User: What is the target?

Model: It is ParE, a plasmid stabilization system protein from Pseudomonadota, or possibly one domain of it. The binder is a nanobody.

User: Here are the sequences.

Target: MQLEWTQFALQDVERLSKFLFIRNPEAARKVVIMLADAPEMLLLHPQVGPPDESWYPREVRSLFVGSYEMIYELTDSHIIILRIWHTKEDR

Starting nanobody: QVQLQESGGGLVQAGGSLRLSCVASGRTSGLDSMVWFRQAPGKERKFVAAIYKEATMYAESVKGRFTISRDNAKNTVHLQMNSLKPEDTAVYYCHSKDSVTLEHYWGKGTQVTVSS

Here is the predicted structure of the unmutated complex.
Amino acid sequence: MQLEWTQFALQDVERLSKFLFIRNPEAARKVVIMLADAPEMLLLHPQVGPPDESWYPREVRSLFVGSYEMIYELTDSHIIILRIWHTKEDR
Amino acid sequence: QVQLQESGGGLVQAGGSLRLSCVASGRTSGLDSMVWFRQAPGKERKFVAAIYKEATMYAESVKGRFTISRDNAKNTVHLQMNSLKPEDTAVYYCHSKDSVTLEHYWGKGTQVTVSS
């Protein structure tokens, strides 16, 4: 099982960390580490997030990580981080 | 080779709190994750919360009410459960996977019962 990040998910991390950096640079660094660490747990338990069946036939799931929601896809060989949102932002 | 032991379960009224603990013993050096699952009678085991390195993760149904934390010096993970609801009633299991041997370890579970 391999972990991949979409360009959108990487941009989400950058956007979210820059927003927080203005207020607290150390908190921003910790959030980047936390968001990078969380997908490694998915390699151990790929199906912990509930599925969103509106993506059928794609297996897309979500997981709350701190104040963020991580949207990911499972395939036979990959976990793909699709998007990351702050729980209070508009999608 | 690794043993996980849950404690802290019990009977509590809705709105109350409980603090669960999961203690790891044996060869714990490869245990980077600790995951709480719960299982209500006749239902599948469901994810509750996890801690991995700097990351804490929660099921939507418990976010804001439950807090997972780790004491690495004691090889212990805690689950602080606040604002408990009858639907939180379940056996709570802790789980870890050794990152080197790839073996899975489960505790025997601790019963949490929330009365209305």
């Amino acid at each position: 099982m391999q972990l991949e990040w979409t360009q959108f998910a990487l941009q989400d991390v950058e956007r979210l960390s820059k927003f927080l950096f203005i207020r607290n640079p150390e908190a921003a660094r910790k959030v980047v580490i936390m968001l990078a660490d969380a997908p490694e747990m998915l390699l151990l338990h790929p199906q912990v997030g509930p599925p969103d069946e509106s993506w059928y036939p794609r297996e897309v799931r979500s997981l709350f990580v701190g104040s963020y929601e991580m949207i990911y896809e499972l395939t036979d060989s990959h976990i793909i981080i699709l998007r990351i949102w702050h729980t209070k932002e508009d999608r | 080779q690794v043993q996980l032991q849950e404690s802290g379960g019990g009977l509590v009224q809705a709105g109350g709190s409980l603090r669960l603990s999961c203690v790891a013993s044996g060869r714990t050096s490869g245990l980077d994750s600790m995951v709480w699952f719960r299982q209500a009678p006749g239902k599948e085991r469901k994810f509750v919360a996890a801690i991995y390195k700097e990351a804490t993760m929660y099921a939507e149904s418990v976010k804001g009410r439950f807090t997972i934390s780790r004491d690495n010096a004691k090889n212990t993970v805690h689950l602080q459960m606040n604002s408990l609801k009858p639907e939180d009633t379940a056996v709570y299991y802790c789980h870890s996977k050794d990152s080197v041997t790839l073996e899975h370890y489960w505790g025997k579970g601790t019963q949490v019962t929330v009365s209305s």

Where is the site?

Model: It spans the target's helical residues from Ile33 to Leu44, a strand from Leu63 to Val65, and nearby loops. Numbering runs sequentially along each chain, without an antibody scheme. All structures and effects here come from prediction, so real binding may differ.

User: Each design alters the parent sequence, the best one so far. Binder Met57 in CDR2 packs against target Ala38, Met41, Leu63 and Val65. Is M57T predicted to weaken binding?

Model: Yes, greatly, and no reliable pose emerges. Short, polar threonine probably cannot fill this hydrophobic pocket between helix and strand.

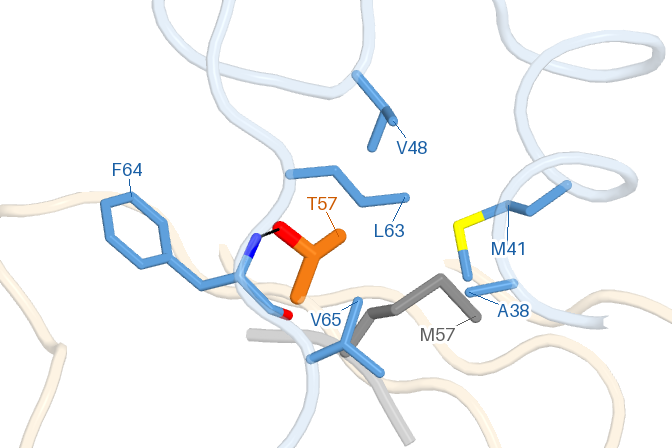
M57T near target Ala38, Met41, Leu63 and Val65, with the old side chain gray, the new one orange and target residues blue. Throughout, dashed lines are the polar contacts of just the one model drawn; only those that persist from model to model count as bonds in the text.

User: Binder Tyr52 lies against target Asp37, Glu40 and Met41, hydrogen bonding to Glu40. Binder Ala55 touches target Met34, Asp37 and Ala38, while binder Thr56 pairs backbones with target Gly66. True or false: Y52K/A55M/T56I would boost predicted affinity.

Model: False; it falls sharply, leaving the placement uncertain. Losing the ring or crowding the helix could be responsible, but the substitutions cannot be separated.

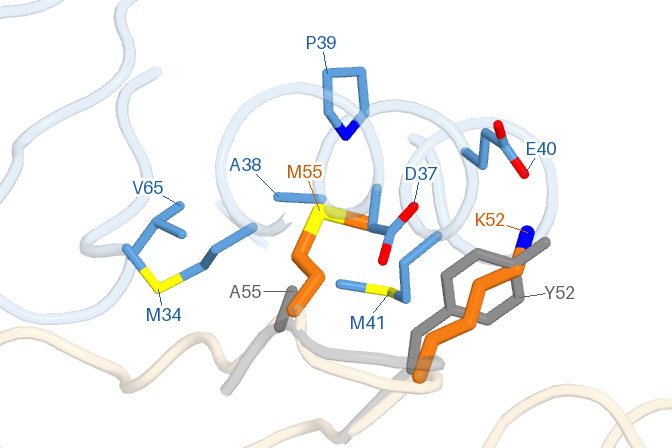
Y52K and A55M near target Met34, Asp37, Glu40 and Met41.

User: What would you expect from A55L/M57L, at the binder's helix-facing alanine and pocket-filling methionine?

Model: Probably much weaker binding, with no dependable pose. Both remain hydrophobic, so shape may be the problem: leucine is bulkier than alanine and branched where methionine is slender.

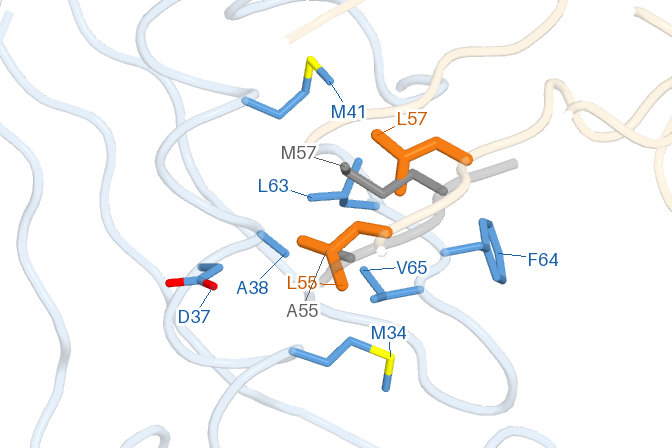
A55L and M57L near target Met34, Ala38, Met41 and Leu63.

User: Binder Lys53, beside Tyr52, touches target Asp37 and forms a salt bridge with Glu40. True or false: Y52F/K53S strengthens modelled binding.

Model: False; it gets weaker, and the pose is unresolved. Removing both the hydroxyl and the positive charge likely leaves target Glu40 without its partners.

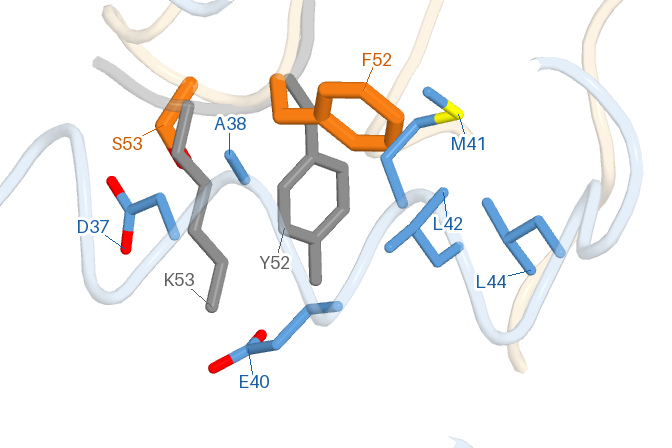
Y52F and K53S near target Asp37, Glu40 and Met41.

User: Binder Leu31 and Leu102 make no stable target contact, and Thr56 has its backbone bond to target Gly66. Does L31I/T56Q/L102G weaken predicted binding?

Model: No, it strengthens it, and this becomes the parent sequence. Binder Gln56 keeps the backbone bond, while Ile31 and Gly102 make no lasting contact. The contacts do not explain the gain or single out a substitution.

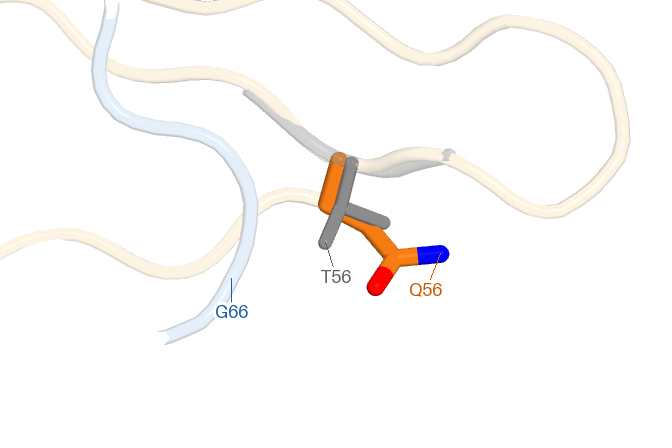
T56Q beside target Gly66.

User: Binder Tyr58 pairs backbones with target Phe64, and Tyr52 bonds to target Glu40. True or false: Y52M/Y58F would raise computed affinity.

Model: False; it goes down, with no trustworthy pose. Phenylalanine can still make a backbone bond, so I suspect the loss of Tyr52's ring and hydroxyl.

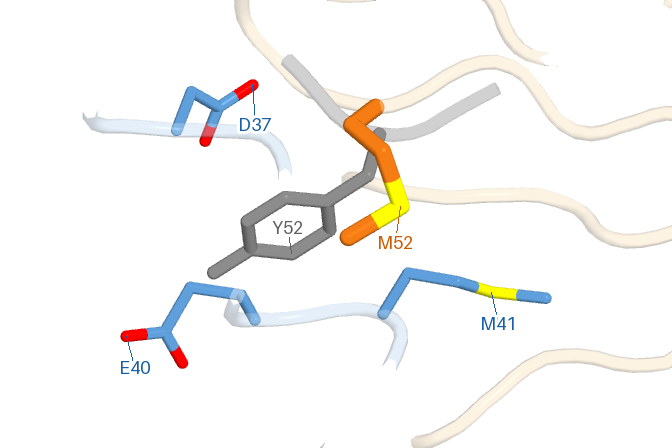
Y52M near target Asp37, Glu40 and Met41.

User: Binder His95 in CDR3 packs and hydrogen bonds with target His45. Binder Gln56 pairs with target Gly66, and Met57 fills the pocket. What should Q56Y/M57V/H95T do?

Model: Probably weaken binding greatly; the model cannot place the binder reliably. Valine may underfill the pocket, as threonine seemed to, though the other substitutions could contribute.

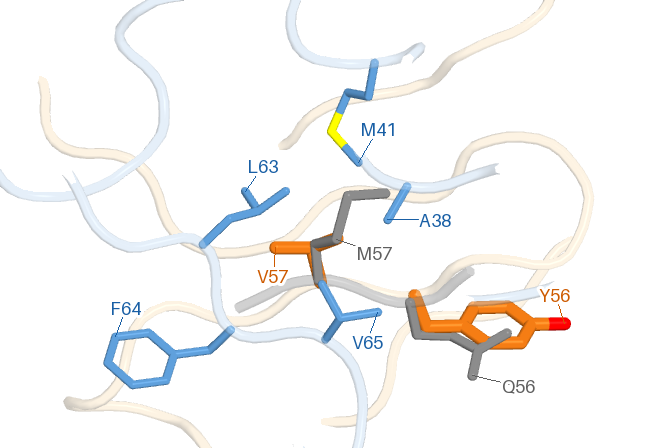
Q56Y and M57V near target Ala38, Met41, Leu63 and Val65.

User: Binder Glu54 touches target Ile33 and bonds through its backbone to Asp37, with Tyr52 and Ala55 against the same helix. True or false: Y52T/E54D/A55K strengthens predicted binding.

Model: False; it gets far weaker, without a settled pose. Again a ring is lost and the alanine enlarged, so the aspartate's own effect is unknown.

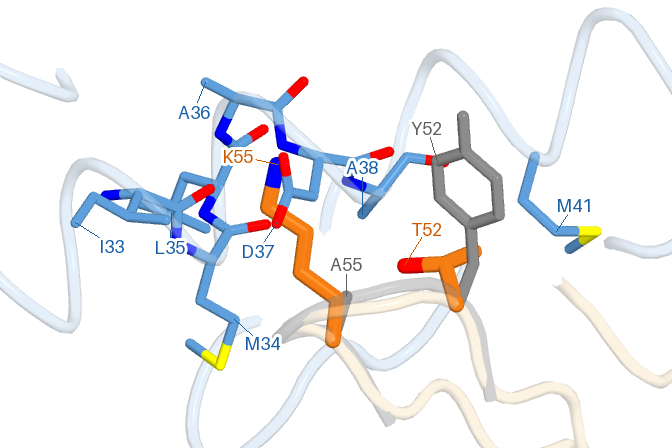
Y52T and A55K near target Met34, Asp37, Ala38 and Met41.

User: Binder Ala50 rests on target Met41. Does A50T weaken modelled binding?

Model: Yes, severely, and the pose becomes uncertain. There seems to be little room here for even a modestly larger side chain.

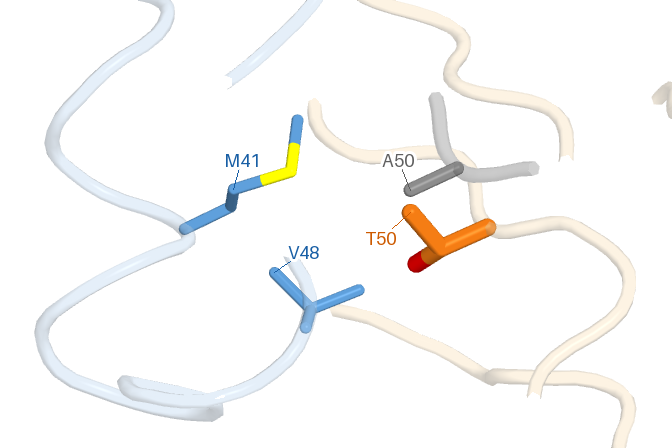
A50T near target Met41 and Val48.

User: Binder His104 in CDR3 has no consistent target contact. True or false: H104Q would boost predicted affinity.

Model: True, it goes up, making this the parent sequence. Gln104 makes no consistent contact either, so any benefit is presumably indirect.

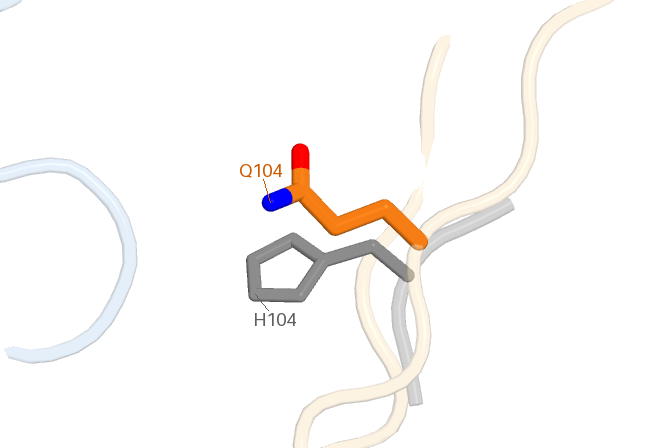
H104Q, with no target residue close enough to draw.

User: Binder Lys97 now touches target Leu44 and His45, bonding to Leu44's backbone. Binder Ala55 faces the helix and Tyr58 pairs with the strand. What do you expect of A55H/Y58V/K97R?

Model: Probably much weaker binding. Binder Val58 and Arg97 keep those hydrogen bonds, and His55 and Lys53 gain a hydrogen bond and a salt bridge, respectively, with target Asp37. But target Ala38 loses His55's position as a partner, His45 loses Arg97's, and binder Glu54 loses its contacts. Histidine may push the loop off the helix.

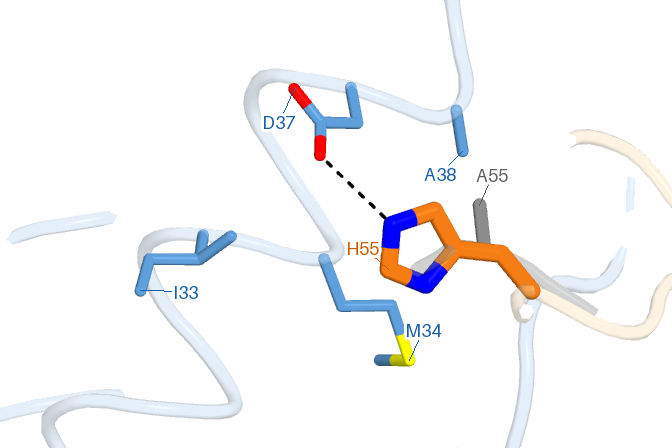
A55H near target Ile33, Met34, Asp37 and Ala38.

User: Take binder Tyr52, bonded to target Glu40, and Tyr58, paired with target Phe64. True or false: Y52R/Y58Q strengthens computed binding.

Model: False; it gets far weaker. Binder Gln58 keeps the backbone bond, and Arg52 touches target Glu40 and Met41, but without the hydrogen bond or Asp37 contact. Binder Lys53 loses its salt bridge, and Val35 and Glu54 lose packing. Positive charge apparently cannot replace the tyrosine's fit, though Gln58 may share the blame.

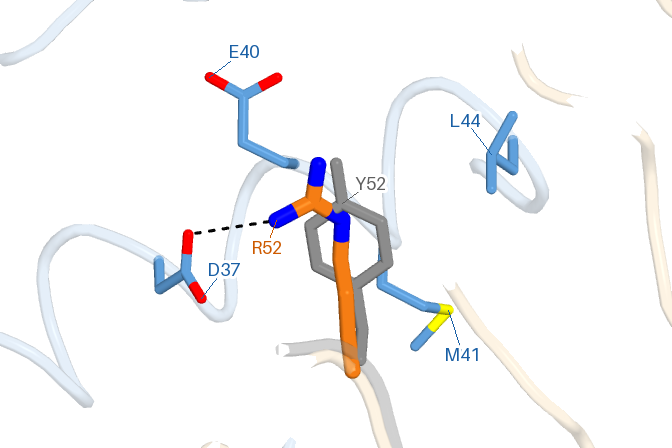
Y52R near target Asp37, Glu40 and Met41.

User: In this parent sequence, binder Ala50 only grazes target Met41. Does A50R weaken predicted binding?

Model: Yes, greatly, with no credible pose. As with threonine, crowding is plausible: a light contact need not mean spare room.

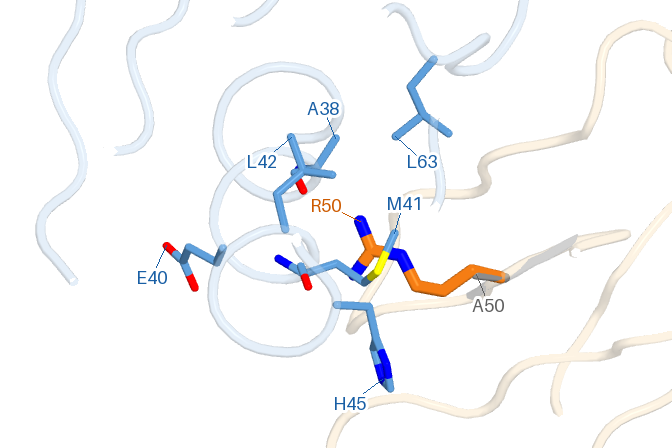
A50R near target Met41, His45 and Leu63.

User: Binder Tyr52 still lies on target Asp37, Glu40 and Met41. True or false: Y52E would increase modelled affinity.

Model: False; it drops steeply, and the placement is unreliable. Glutamate gives up the ring and is probably repelled by the two target acids.

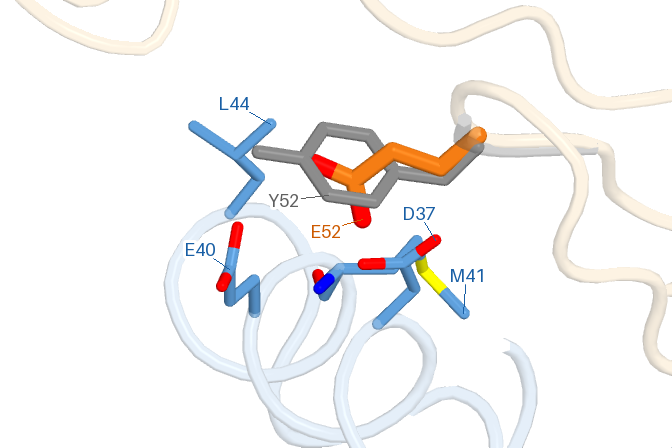
Y52E near target Asp37, Glu40 and Met41.

User: What would K53N/Y58V do, given binder Lys53's salt bridge to target Glu40 and Tyr58's backbone bond to target Phe64?

Model: Probably weaken binding greatly. Binder Val58 keeps its bond, but Asn53 merely brushes target Asp37, and both the salt bridge and Tyr52's bond to Glu40 disappear. That suggests the two Glu40 partners work together, although valine may also hurt.

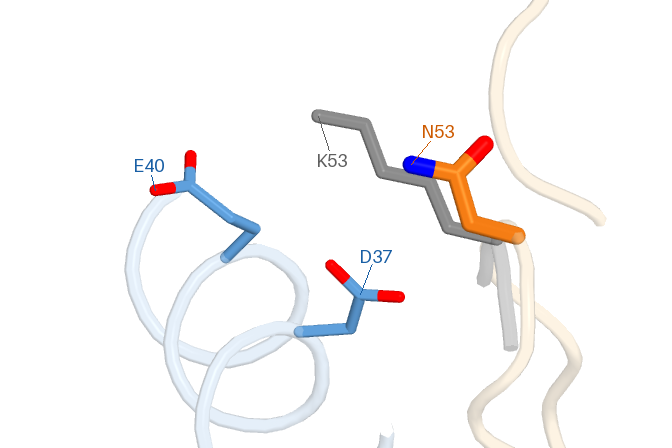
K53N near target Asp37 and Glu40.

User: Binder Ser29 has no stable contact, while Glu54 meets target Ile33 and Asp37. True or false: S29D/E54S strengthens predicted binding.

Model: False; it is essentially unchanged, so the parent sequence stays. Binder Asp29 makes no stable contact. Ser54 keeps the backbone bond and adds hydrogen bonds to target Asp37 and Met34's backbone, perhaps offsetting lost packing on target Ile33 and between binder Ala55 and Met34.

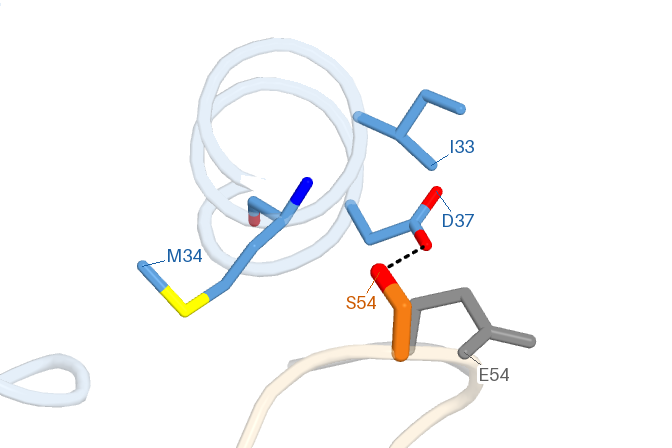
E54S near target Ile33, Met34 and Asp37.

User: Binder Ser33 in CDR1 skims target Leu44 and His45, and Gln104 has no lasting contact. Does S33P/Q104E weaken computed binding?

Model: No, it strengthens it, and both substitutions enter the parent sequence. Binder Pro33 packs against target Met41 and Leu44, though binder Val35 leaves target His45. Proline's nonpolar ring plausibly suits this patch, but Glu104, still without steady contact, could also contribute.

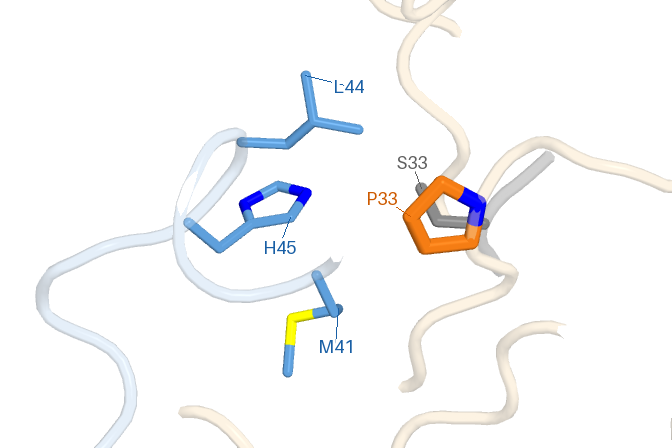
S33P near target Met41, Leu44 and His45.

User: Binder Ala55 sits against target Met34, Asp37 and Ala38. True or false: A55I would boost predicted affinity.

Model: False; it falls sharply. Isoleucine touches the same residues, but binder Glu54 loses its contacts and Met57 leaves target Ala38. Extra bulk seems to wedge the loop away, consistent with every larger residue tried here.

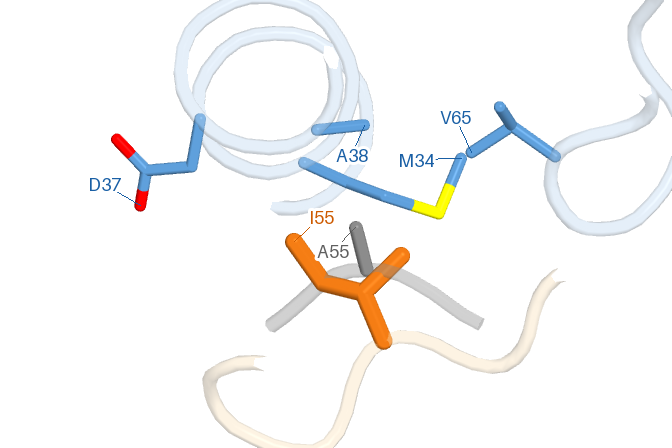
A55I near target Met34, Asp37 and Ala38.

User: What do you expect from Y52W, where the binder's tyrosine covers target Asp37 and Met41 and bonds to Glu40?

Model: Probably far weaker binding, with no convincing pose. Tryptophan is larger and lacks the hydroxyl, so being aromatic appears insufficient.

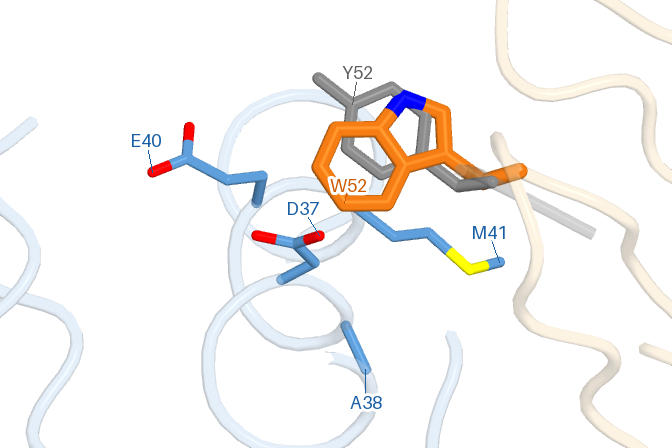
Y52W near target Asp37, Glu40 and Met41.

User: Which design is best overall?

Model: The one carrying L31I/S33P/T56Q/L102G/H104E. It is predicted to bind far better than the start, with a confidently modelled interface.

Final nanobody: QVQLQESGGGLVQAGGSLRLSCVASGRTSGIDPMVWFRQAPGKERKFVAAIYKEAQMYAESVKGRFTISRDNAKNTVHLQMNSLKPEDTAVYYCHSKDSVTGEEYWGKGTQVTVSS

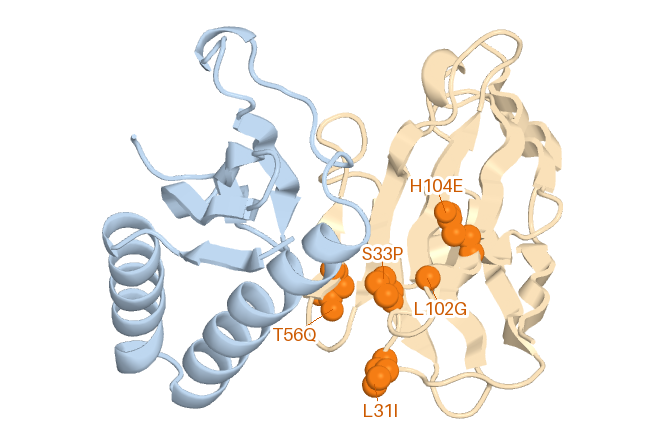
The final complex, with the target pale blue, the binder pale orange and side chains that differ from the start as orange spheres.

User: What does this target want from a binder?

Model: The predictions favor a closely fitted CDR2: tyrosine at binder position 52 and probably lysine at 53 for target Glu40, small alanines at 50 and 55 against the helix, and methionine at 57 in the hydrophobic pocket. Binder positions 56 and 58 pair backbones with target Gly66 and Phe64. Glutamine suits 56, and tyrosine is the safest choice at 58, though it is never changed alone. Position 54 appears to accept serine.

Around that core, the favored design sets binder Pro33 on target Met41 and Leu44, His95 and Lys97 on target His45, and framework Phe47, Glu60 and Lys63 along the target's strand. The predictions argue against enlarging either alanine, replacing Tyr52, shortening or branching Met57, or stripping target Glu40 of its partners. The predicted gains come from designs that leave those core side chains intact.